# Side-chain changes in a nanobody against a VapC family toxin

A phenylalanine two residues short of the target's C-terminus marked the site, on a strand flanked by helices and loops. The target was a VapC family toxin from a type II toxin-antitoxin system of Actinomycetota, and the binder was a 123-residue nanobody.

Target sequence: MPVVYAAGALLAAERGDDRFQTLHLHCLSQEICPIVPAPVLAQVWRDGARQARLSRALRGCVVEPTSEVVARNAGVLLGRSGTSDAVDAIVVTTAIHHAALVATSDPDDLNLLWGVSGARRKLSMFAF

Starting nanobody: EVQLVESGGGLVQAGGSLRLFCAASGFTFSDYHMAWLRQAPGKRREWVATIIIEGFALYADSVKDRFTISRDNAKNTVSLQMNSLKPEDTAIYFCARAKSGTFSFDVSTFAYWGQGTQVTVSS

Folding the sequences together gives this model.
Amino acid sequence: MPVVYAAGALLAAERGDDRFQTLHLHCLSQEICPIVPAPVLAQVWRDGARQARLSRALRGCVVEPTSEVVARNAGVLLGRSGTSDAVDAIVVTTAIHHAALVATSDPDDLNLLWGVSGARRKLSMFAF
Amino acid sequence: EVQLVESGGGLVQAGGSLRLFCAASGFTFSDYHMAWLRQAPGKRREWVATIIIEGFALYADSVKDRFTISRDNAKNTVSLQMNSLKPEDTAIYFCARAKSGTFSFDVSTFAYWGQGTQVTVSS
Repeated sequence: MPVVYAAGALLAAERGDDRFQTLHLHCLSQEICPIVPAPVLAQVWRDGARQARLSRALRGCVVEPTSEVVARNAGVLLGRSGTSDAVDAIVVTTAIHHAALVATSDPDDLNLLWGVSGARRKLSMFAF
Repeated sequence: EVQLVESGGGLVQAGGSLRLFCAASGFTFSDYHMAWLRQAPGKRREWVATIIIEGFALYADSVKDRFTISRDNAKNTVSLQMNSLKPEDTAIYFCARAKSGTFSFDVSTFAYWGQGTQVTVSS
């Protein structure tokens, strides 16, 4: 089962949240490398010297660049939903492309974008 | 009406095994994450295991490697195989459905549970 980390998951990693640790260790034990869309990393990365927990969590992840296809599809979601959070739209688009669950602290915003995507699969979300 | 009916509980000696079953009705079973919760005498209800829609399973540390959660979408059932049972596993076990497509290790993300099935592990 692929897993996409939204910013809330990376922030939970940074603060040492036990729920994040349980989820992340489960992913690693199943040989799943959670996917971090590159713009999500930009939302949380500041100074690596002060973010040791986040750095350790990222070693088990794949940071995925945002392709033109993903960017265009994310823009369509923003247009359909009347919202403007490009990174949330990239997270949803990435999860659709990978058939992934999303780990997030803001499931309502992601559900809105998913609802206008036309995807038949229900979005599974782990919430912090 | 959402209905969850647990069965398979009983008395078992420490080190033994037991398999719990949950029959679900009143909703589209394949659309929901399912869990087992338990409540020991005098304690709060606690999370044991979750199986998400896609079949990915997550366990509390206290039961990891001893318990296995599974689901059968064709039969609308959730099962919990419990091996290497300890007296500390003595509790009423409840089958639970997630409130939505969201889940966590927090009991509060689950709703609709049955009356439970008693598991008693003797030493």

All structures and binding effects described here were computed, not measured. Residues were numbered sequentially along each chain, not by an antibody scheme.

In the starting model, the binder's CDR3 made backbone hydrogen bonds to target Met125 and Ala127, on either side of that phenylalanine, Phe126. CDR2 lay against target Met1 and His26, while CDR1 reached target Lys122 and Ser124.

## Trial 1: F105E

One would expect the F105E variant to bind the target far more weakly than the starting design. In CDR3, Phe105 had rested against the target's Phe126 and its helix residues Arg19, Thr22 and Leu23. With glutamate, the complex could not be modelled reliably. A charge was probably costly in this partly nonpolar patch, even with an arginine nearby. The start remained the running best.

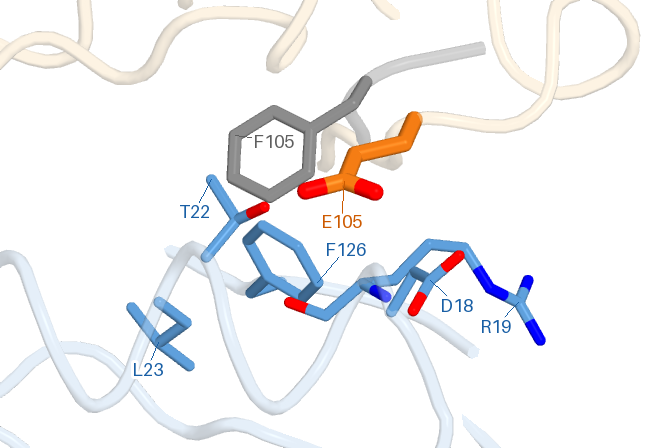
F105E beside target Arg19, Thr22, Leu23 and Phe126, with the old side chain in gray, the new one in orange and target residues in blue. Each close-up shows one of several predicted models, with close polar atoms joined by dashes; some don't hold up in repeat predictions, and the text doesn't count them.

## Trial 2: F103W

Applied to this binder, F103W was predicted to be detrimental to binding. Phe103 in CDR3 had paired its backbone with target Met125 and Ala127 while packing against Met125 and Phe126. The tryptophan variant gave no dependable binding geometry and was dropped. Its larger ring may not have fitted where the backbones ran so close.

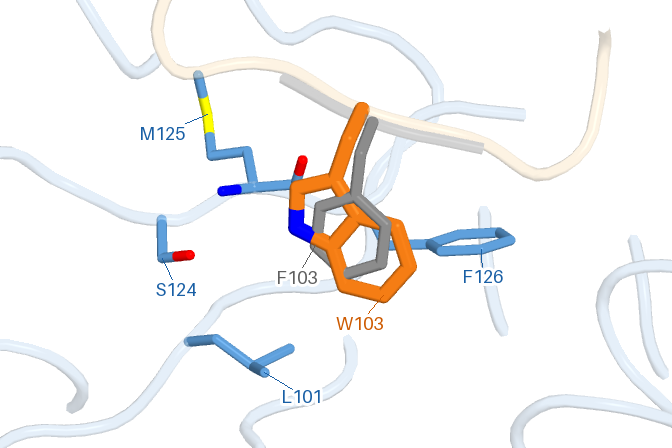
F103W with target Leu101, Ser124, Met125 and Phe126.

## Trial 3: E54S/F103V

With E54S/F103V in place, computed binding was far weaker than for the running best. Glu54 in CDR2 had formed a salt bridge with target Arg121, hydrogen-bonded to Ser124 and touched Met1. Serine removed that charge, while valine removed the CDR3 ring that met target Met125 and Phe126. No trustworthy pose emerged, and either loss could have been responsible. Neither mutation was kept.

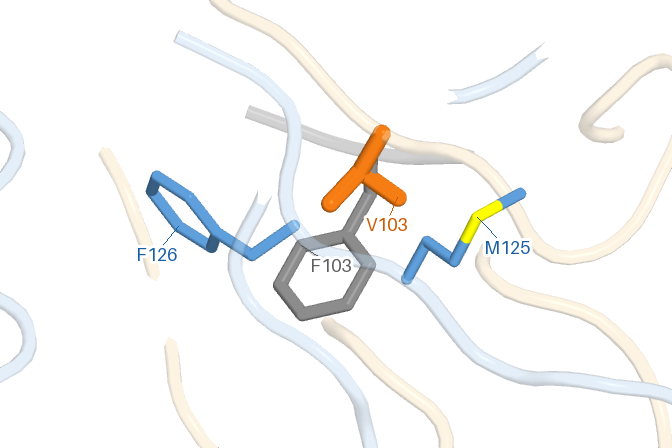
F103V beside target Met125 and Phe126.

## Trial 4: G101N/T102V

The short version for G101N/T102V: better predicted binding. Gly101 in CDR3 had offered only a backbone hydrogen bond to target Met125. Asparagine kept it, lay against target Leu123, and added hydrogen bonds to that residue's backbone and to target Asn111. Next door, Thr102 had touched target Ala127, whereas valine also reached Pro107 and Met125. The binder's Asp31 traded its backbone hydrogen bond to target Lys122 for packing.

The amide's new bonds and the valine's nonpolar surface were both plausible contributors, and this trial could not separate them. The pair became the running best.

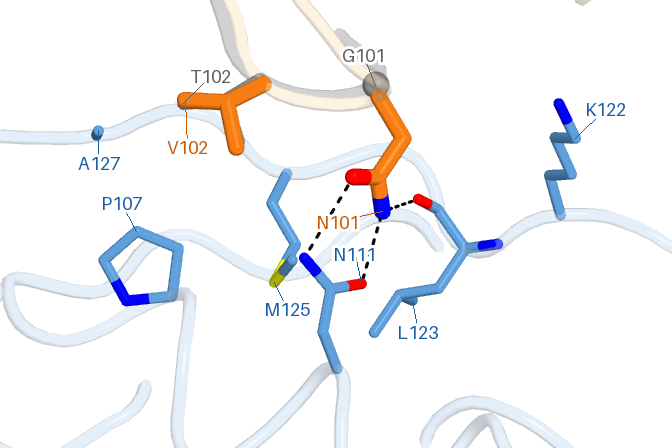
G101N/T102V among target Pro107, Asn111, Leu123, Met125 and Ala127.

## Trial 5: I52V/F56Y

When I52V/F56Y went into the binder, predicted affinity fell. In CDR2, Ile52 had only grazed target Leu101 and Ser124, and valine instead brushed Met1. Tyr56 retained the phenylalanine's contacts with target Met1 and His26 and gained a hydrogen bond to the histidine, but lost Ile32. The hydroxyl may have suited this largely nonpolar patch poorly, or the smaller valine may have given the loop less support. The pair was set aside.

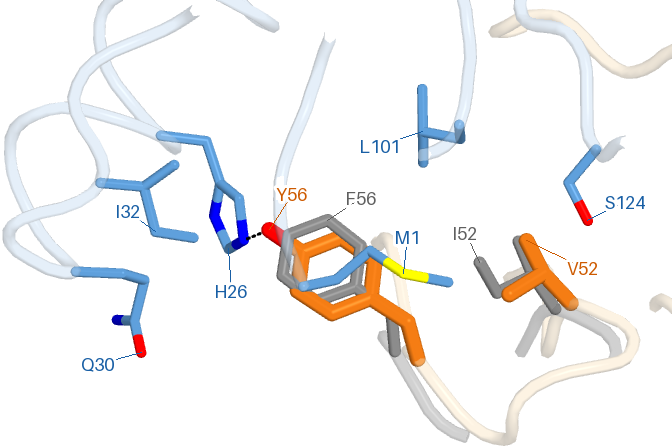
I52V/F56Y with target Met1, His26, Ile32, Leu101 and Ser124.

## Trial 6: H33S/A57L

The H33S/A57L variant was expected to bind much more weakly than the running best. His33 in CDR1 had leaned on target Ser124, whereas serine made no lasting contact. In CDR2, Leu57 formed a backbone hydrogen bond to target His26, which alanine had only skimmed. The binder's Phe56 picked up target Val3 and Leu23, while its Phe105 lost Leu23. Removing the histidine ring was a plausible cause, though the leucine could have contributed. Both mutations were discarded.

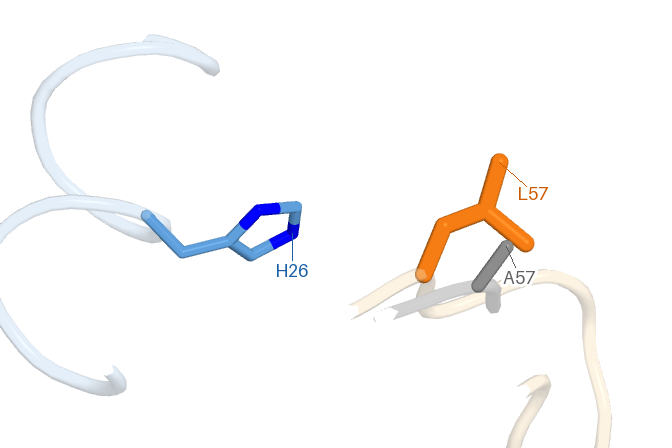
A57L next to target His26.

## Trial 7: F56L

F56L was predicted to be neutral for binding. Phe56 in CDR2 had covered target Met1, His26 and Ile32, and leucine held only His26. Meanwhile, the binder's Phe103 gained contact with target Ser124. An aromatic ring thus seemed dispensable at position 56 when a nonpolar side chain still met the histidine. The running best kept phenylalanine.

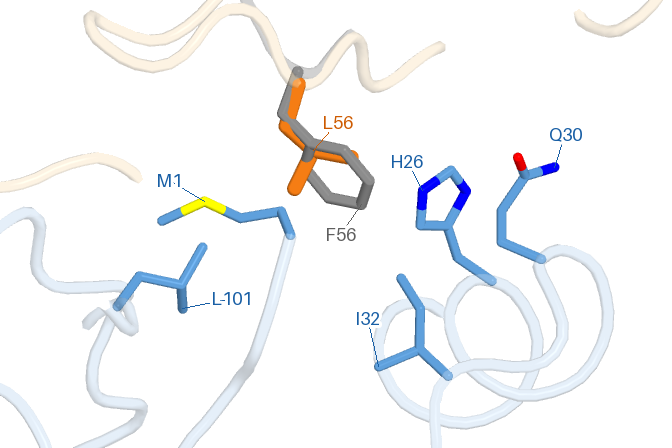
F56L with target Met1, His26, Ile32 and Leu101.

## Trial 8: F105I

In short, F105I was predicted to give far better binding. Isoleucine preserved this CDR3 position's contacts with target Arg19, Thr22 and Phe126 and gave up Leu23. Around it, the binder's framework Trp47 and CDR2 Leu58 both settled onto target Thr22, and its Phe56 exchanged target Ile32 for Leu23. A more compact hydrophobic side chain may have let these neighbours close in on the helix. The mutation joined G101N/T102V in the running best.

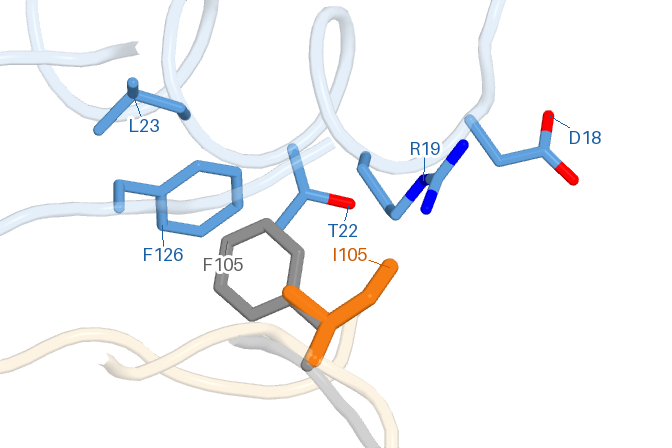
F105I beside target Asp18, Arg19, Thr22, Leu23 and Phe126.

## Trial 9: N101F

Putting N101F into the binder lowered its modelled affinity. Phenylalanine maintained the CDR3 backbone bond to target Met125 and lay against Asn111, Leu123 and Met125. It could not reproduce the asparagine's hydrogen bonds to target Asn111 and the Leu123 backbone, and the binder's Asp31 also lost touch with target Lys122. Those polar partners apparently suited an amide better than nonpolar bulk, and Asn101 stayed.

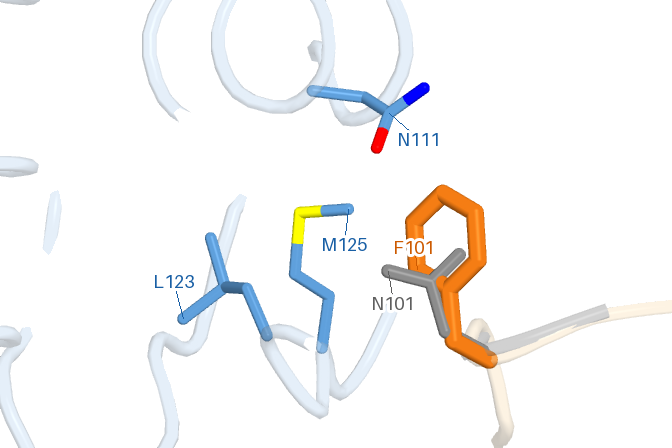
N101F with target Asn111, Leu123 and Met125.

## Trial 10: E54A/I105Q

One would expect E54A/I105Q to bind far less tightly than the running best. Ala54 in CDR2 still touched target Met1 but lacked the salt bridge to Arg121 and the hydrogen bond to Ser124. Gln105 in CDR3 hydrogen-bonded to target Thr22 and the Arg19 backbone, yet no longer met Phe126. The binder's Ser104 lost its bond to target Ala127, and its Ile52 replaced Phe56 against target Met1. Either the missing charge or the missing hydrophobic contact could have explained the drop. The pair was not retained.

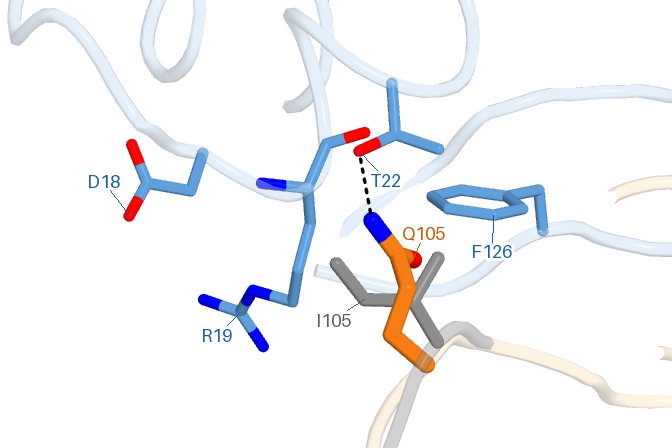
I105Q beside target Asp18, Arg19, Thr22 and Phe126.

## Trial 11: F110Y

Applied to the running best, F110Y was predicted to benefit binding. Neither ring at this CDR3 position made persistent contact with the target. New packing appeared elsewhere: binder Ile52 on target Met1, binder Phe103 on target Leu101, and binder Ile105 on target Asp18. The hydroxyl may have influenced the loop's shape, but no direct contact explained the gain. Tyr110 was carried forward.

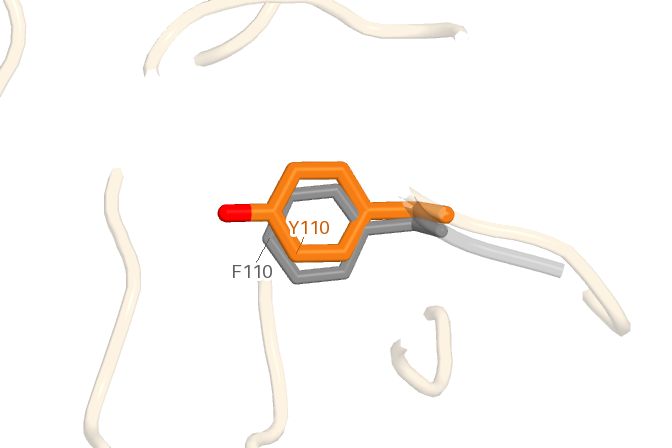
F110Y, with no target residue near enough to be drawn.

## Trial 12: F56M/I105R

With F56M/I105R in place, modelled binding was much weaker than for the running best. Met56 in CDR2 kept target Leu23 and His26 but let go of Met1 and Leu101. Arg105 in CDR3 formed a salt bridge with target Asp18 and stayed against Arg19, while losing Thr22 and Phe126. The binder's Trp47, Ile52 and Ile53 also lost contacts. The new charge pair apparently could not make up for the lost packing, though each mutation's share was unresolved. Neither was adopted.

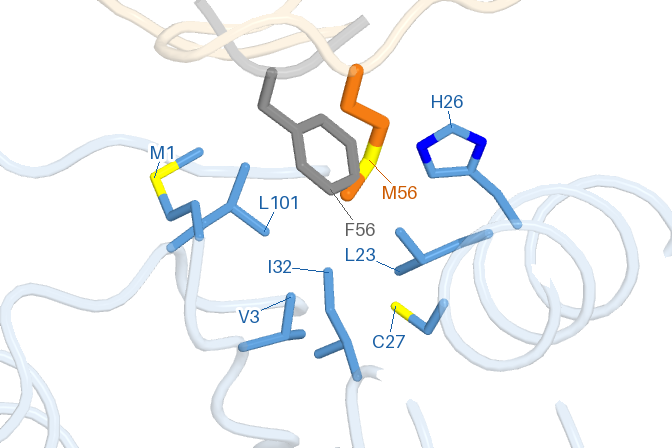
F56M among target Met1, Leu23, His26 and Leu101.

## Trial 13: V102T

The short version for V102T: no expected change in binding. Back in its original CDR3 position, threonine touched target Pro107, Met125 and Ala127 just as valine had. Their shared branched shape seemed to matter more than their polarity. This suggested that asparagine had supplied most of the gain in trial 4, although the background had since changed. Val102 was retained.

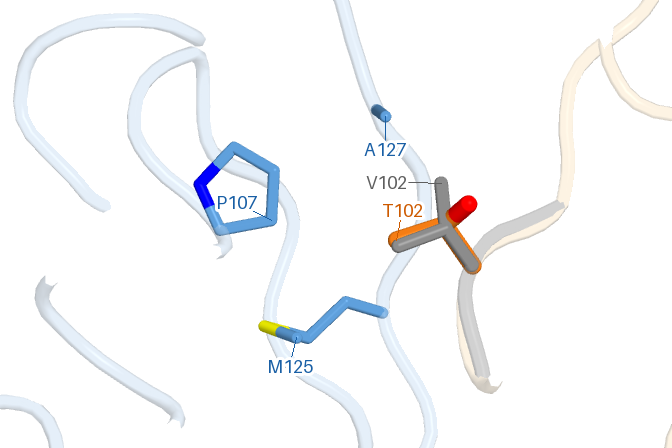
V102T with target Pro107, Met125 and Ala127.

## Trial 14: F103I

When F103I was introduced, computed affinity fell. Isoleucine preserved the CDR3 backbone bonds to target Met125 and Ala127 and still met Phe126, but no longer packed against Leu101 or Met125. Together with the tryptophan result, this suggested a space that phenylalanine filled better than either a smaller or a larger side chain. Phe103 remained.

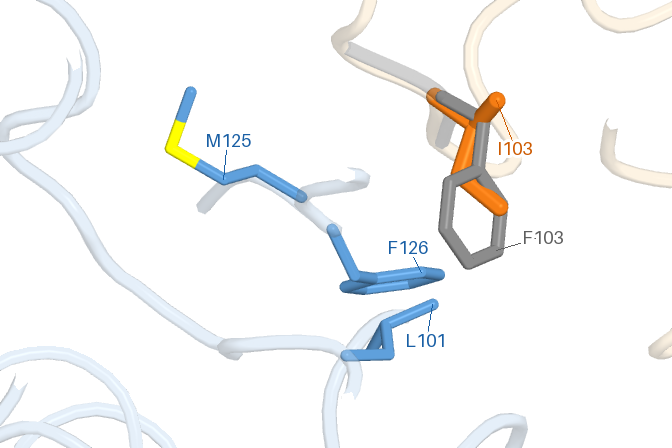
F103I beside target Leu101, Met125 and Phe126.

## Trial 15: I105Q

On its own, I105Q was expected to leave binding far weaker than for the running best. Glutamine in CDR3 again hydrogen-bonded to target Thr22 and the Arg19 backbone, but lost isoleucine's contacts with Asp18 and Phe126. The binder's Trp47, Ile53 and Ser104 lost their respective interactions with target Thr22, Lys122 and Ala127. New hydrogen bonds seemed a poor exchange for hydrophobic packing here, and a large loss did not require E54A. Ile105 was kept.

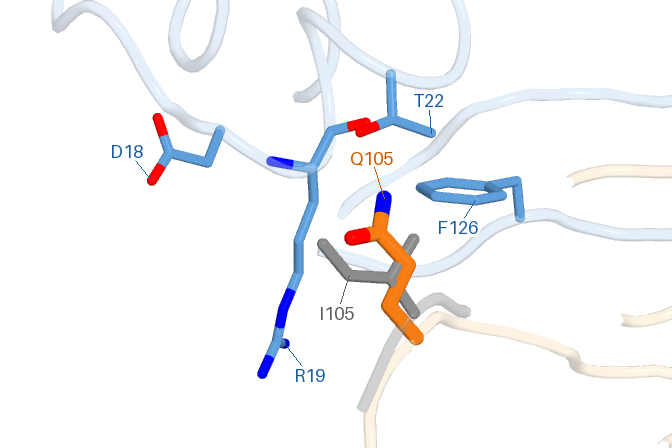
I105Q with target Asp18, Arg19, Thr22 and Phe126.

## Trial 16: A57I

Applied to this binder, A57I was predicted to be neutral. Both CDR2 residues bonded to target His26 through the backbone, which probably made side-chain size unimportant, although binder Ile52 lost target Met1. This tolerance pointed toward H33S as the costly mutation in trial 6, without proving it, since leucine was never tested alone. Ala57 stayed.

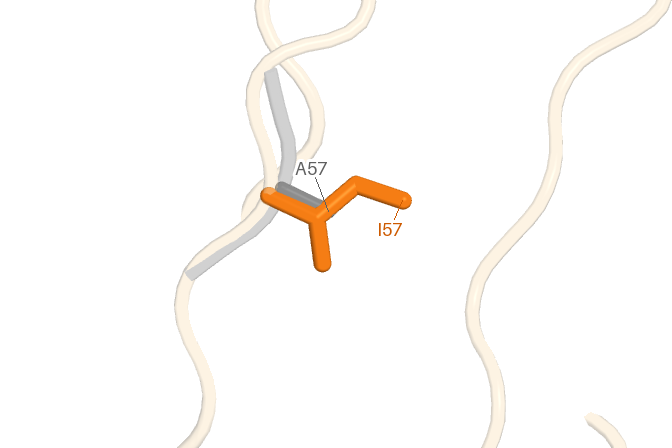
A57I, with no target residue close enough to be shown.

## The overall best design

The best design was the trial 11 variant, G101N/T102V/F105I/F110Y. It had a confidently modelled interface and was predicted to bind far better than the start.

Final nanobody: EVQLVESGGGLVQAGGSLRLFCAASGFTFSDYHMAWLRQAPGKRREWVATIIIEGFALYADSVKDRFTISRDNAKNTVSLQMNSLKPEDTAIYFCARAKSNVFSIDVSTYAYWGQGTQVTVSS

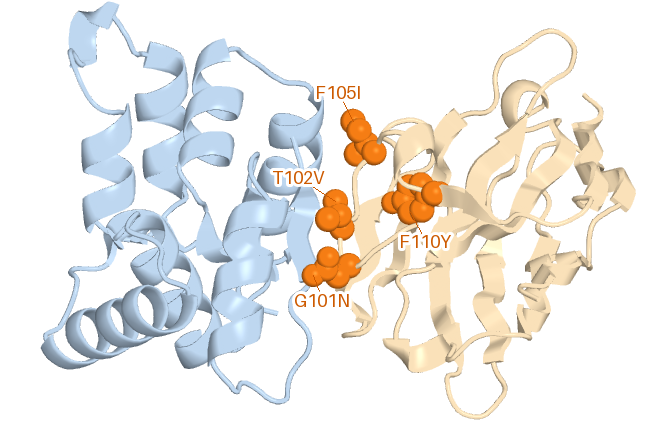
The whole final complex, with the target in pale blue, the binder in pale orange and side chains that differ from the start as orange spheres.

## What this target wanted from a binder

The predictions favored a CDR3 that paired its backbone with target Met125 and Ala127. Along that loop, they preferred a hydrogen-bonding asparagine at 101, phenylalanine at 103 and, most strongly, a compact hydrophobic isoleucine at 105, between the target's helix and Phe126. Valine and threonine served equally at 102, and tyrosine at 110 seemed to help indirectly.

Elsewhere in the binder, position 56 accepted phenylalanine or leucine, and 57 accepted alanine or isoleucine. His33 against target Ser124 and Glu54 against target Arg121 looked worth preserving, though neither was changed alone.

The predictions argued against polar or charged residues at binder position 105, tryptophan or smaller branched residues at 103, and a nonpolar ring in place of the amide at 101.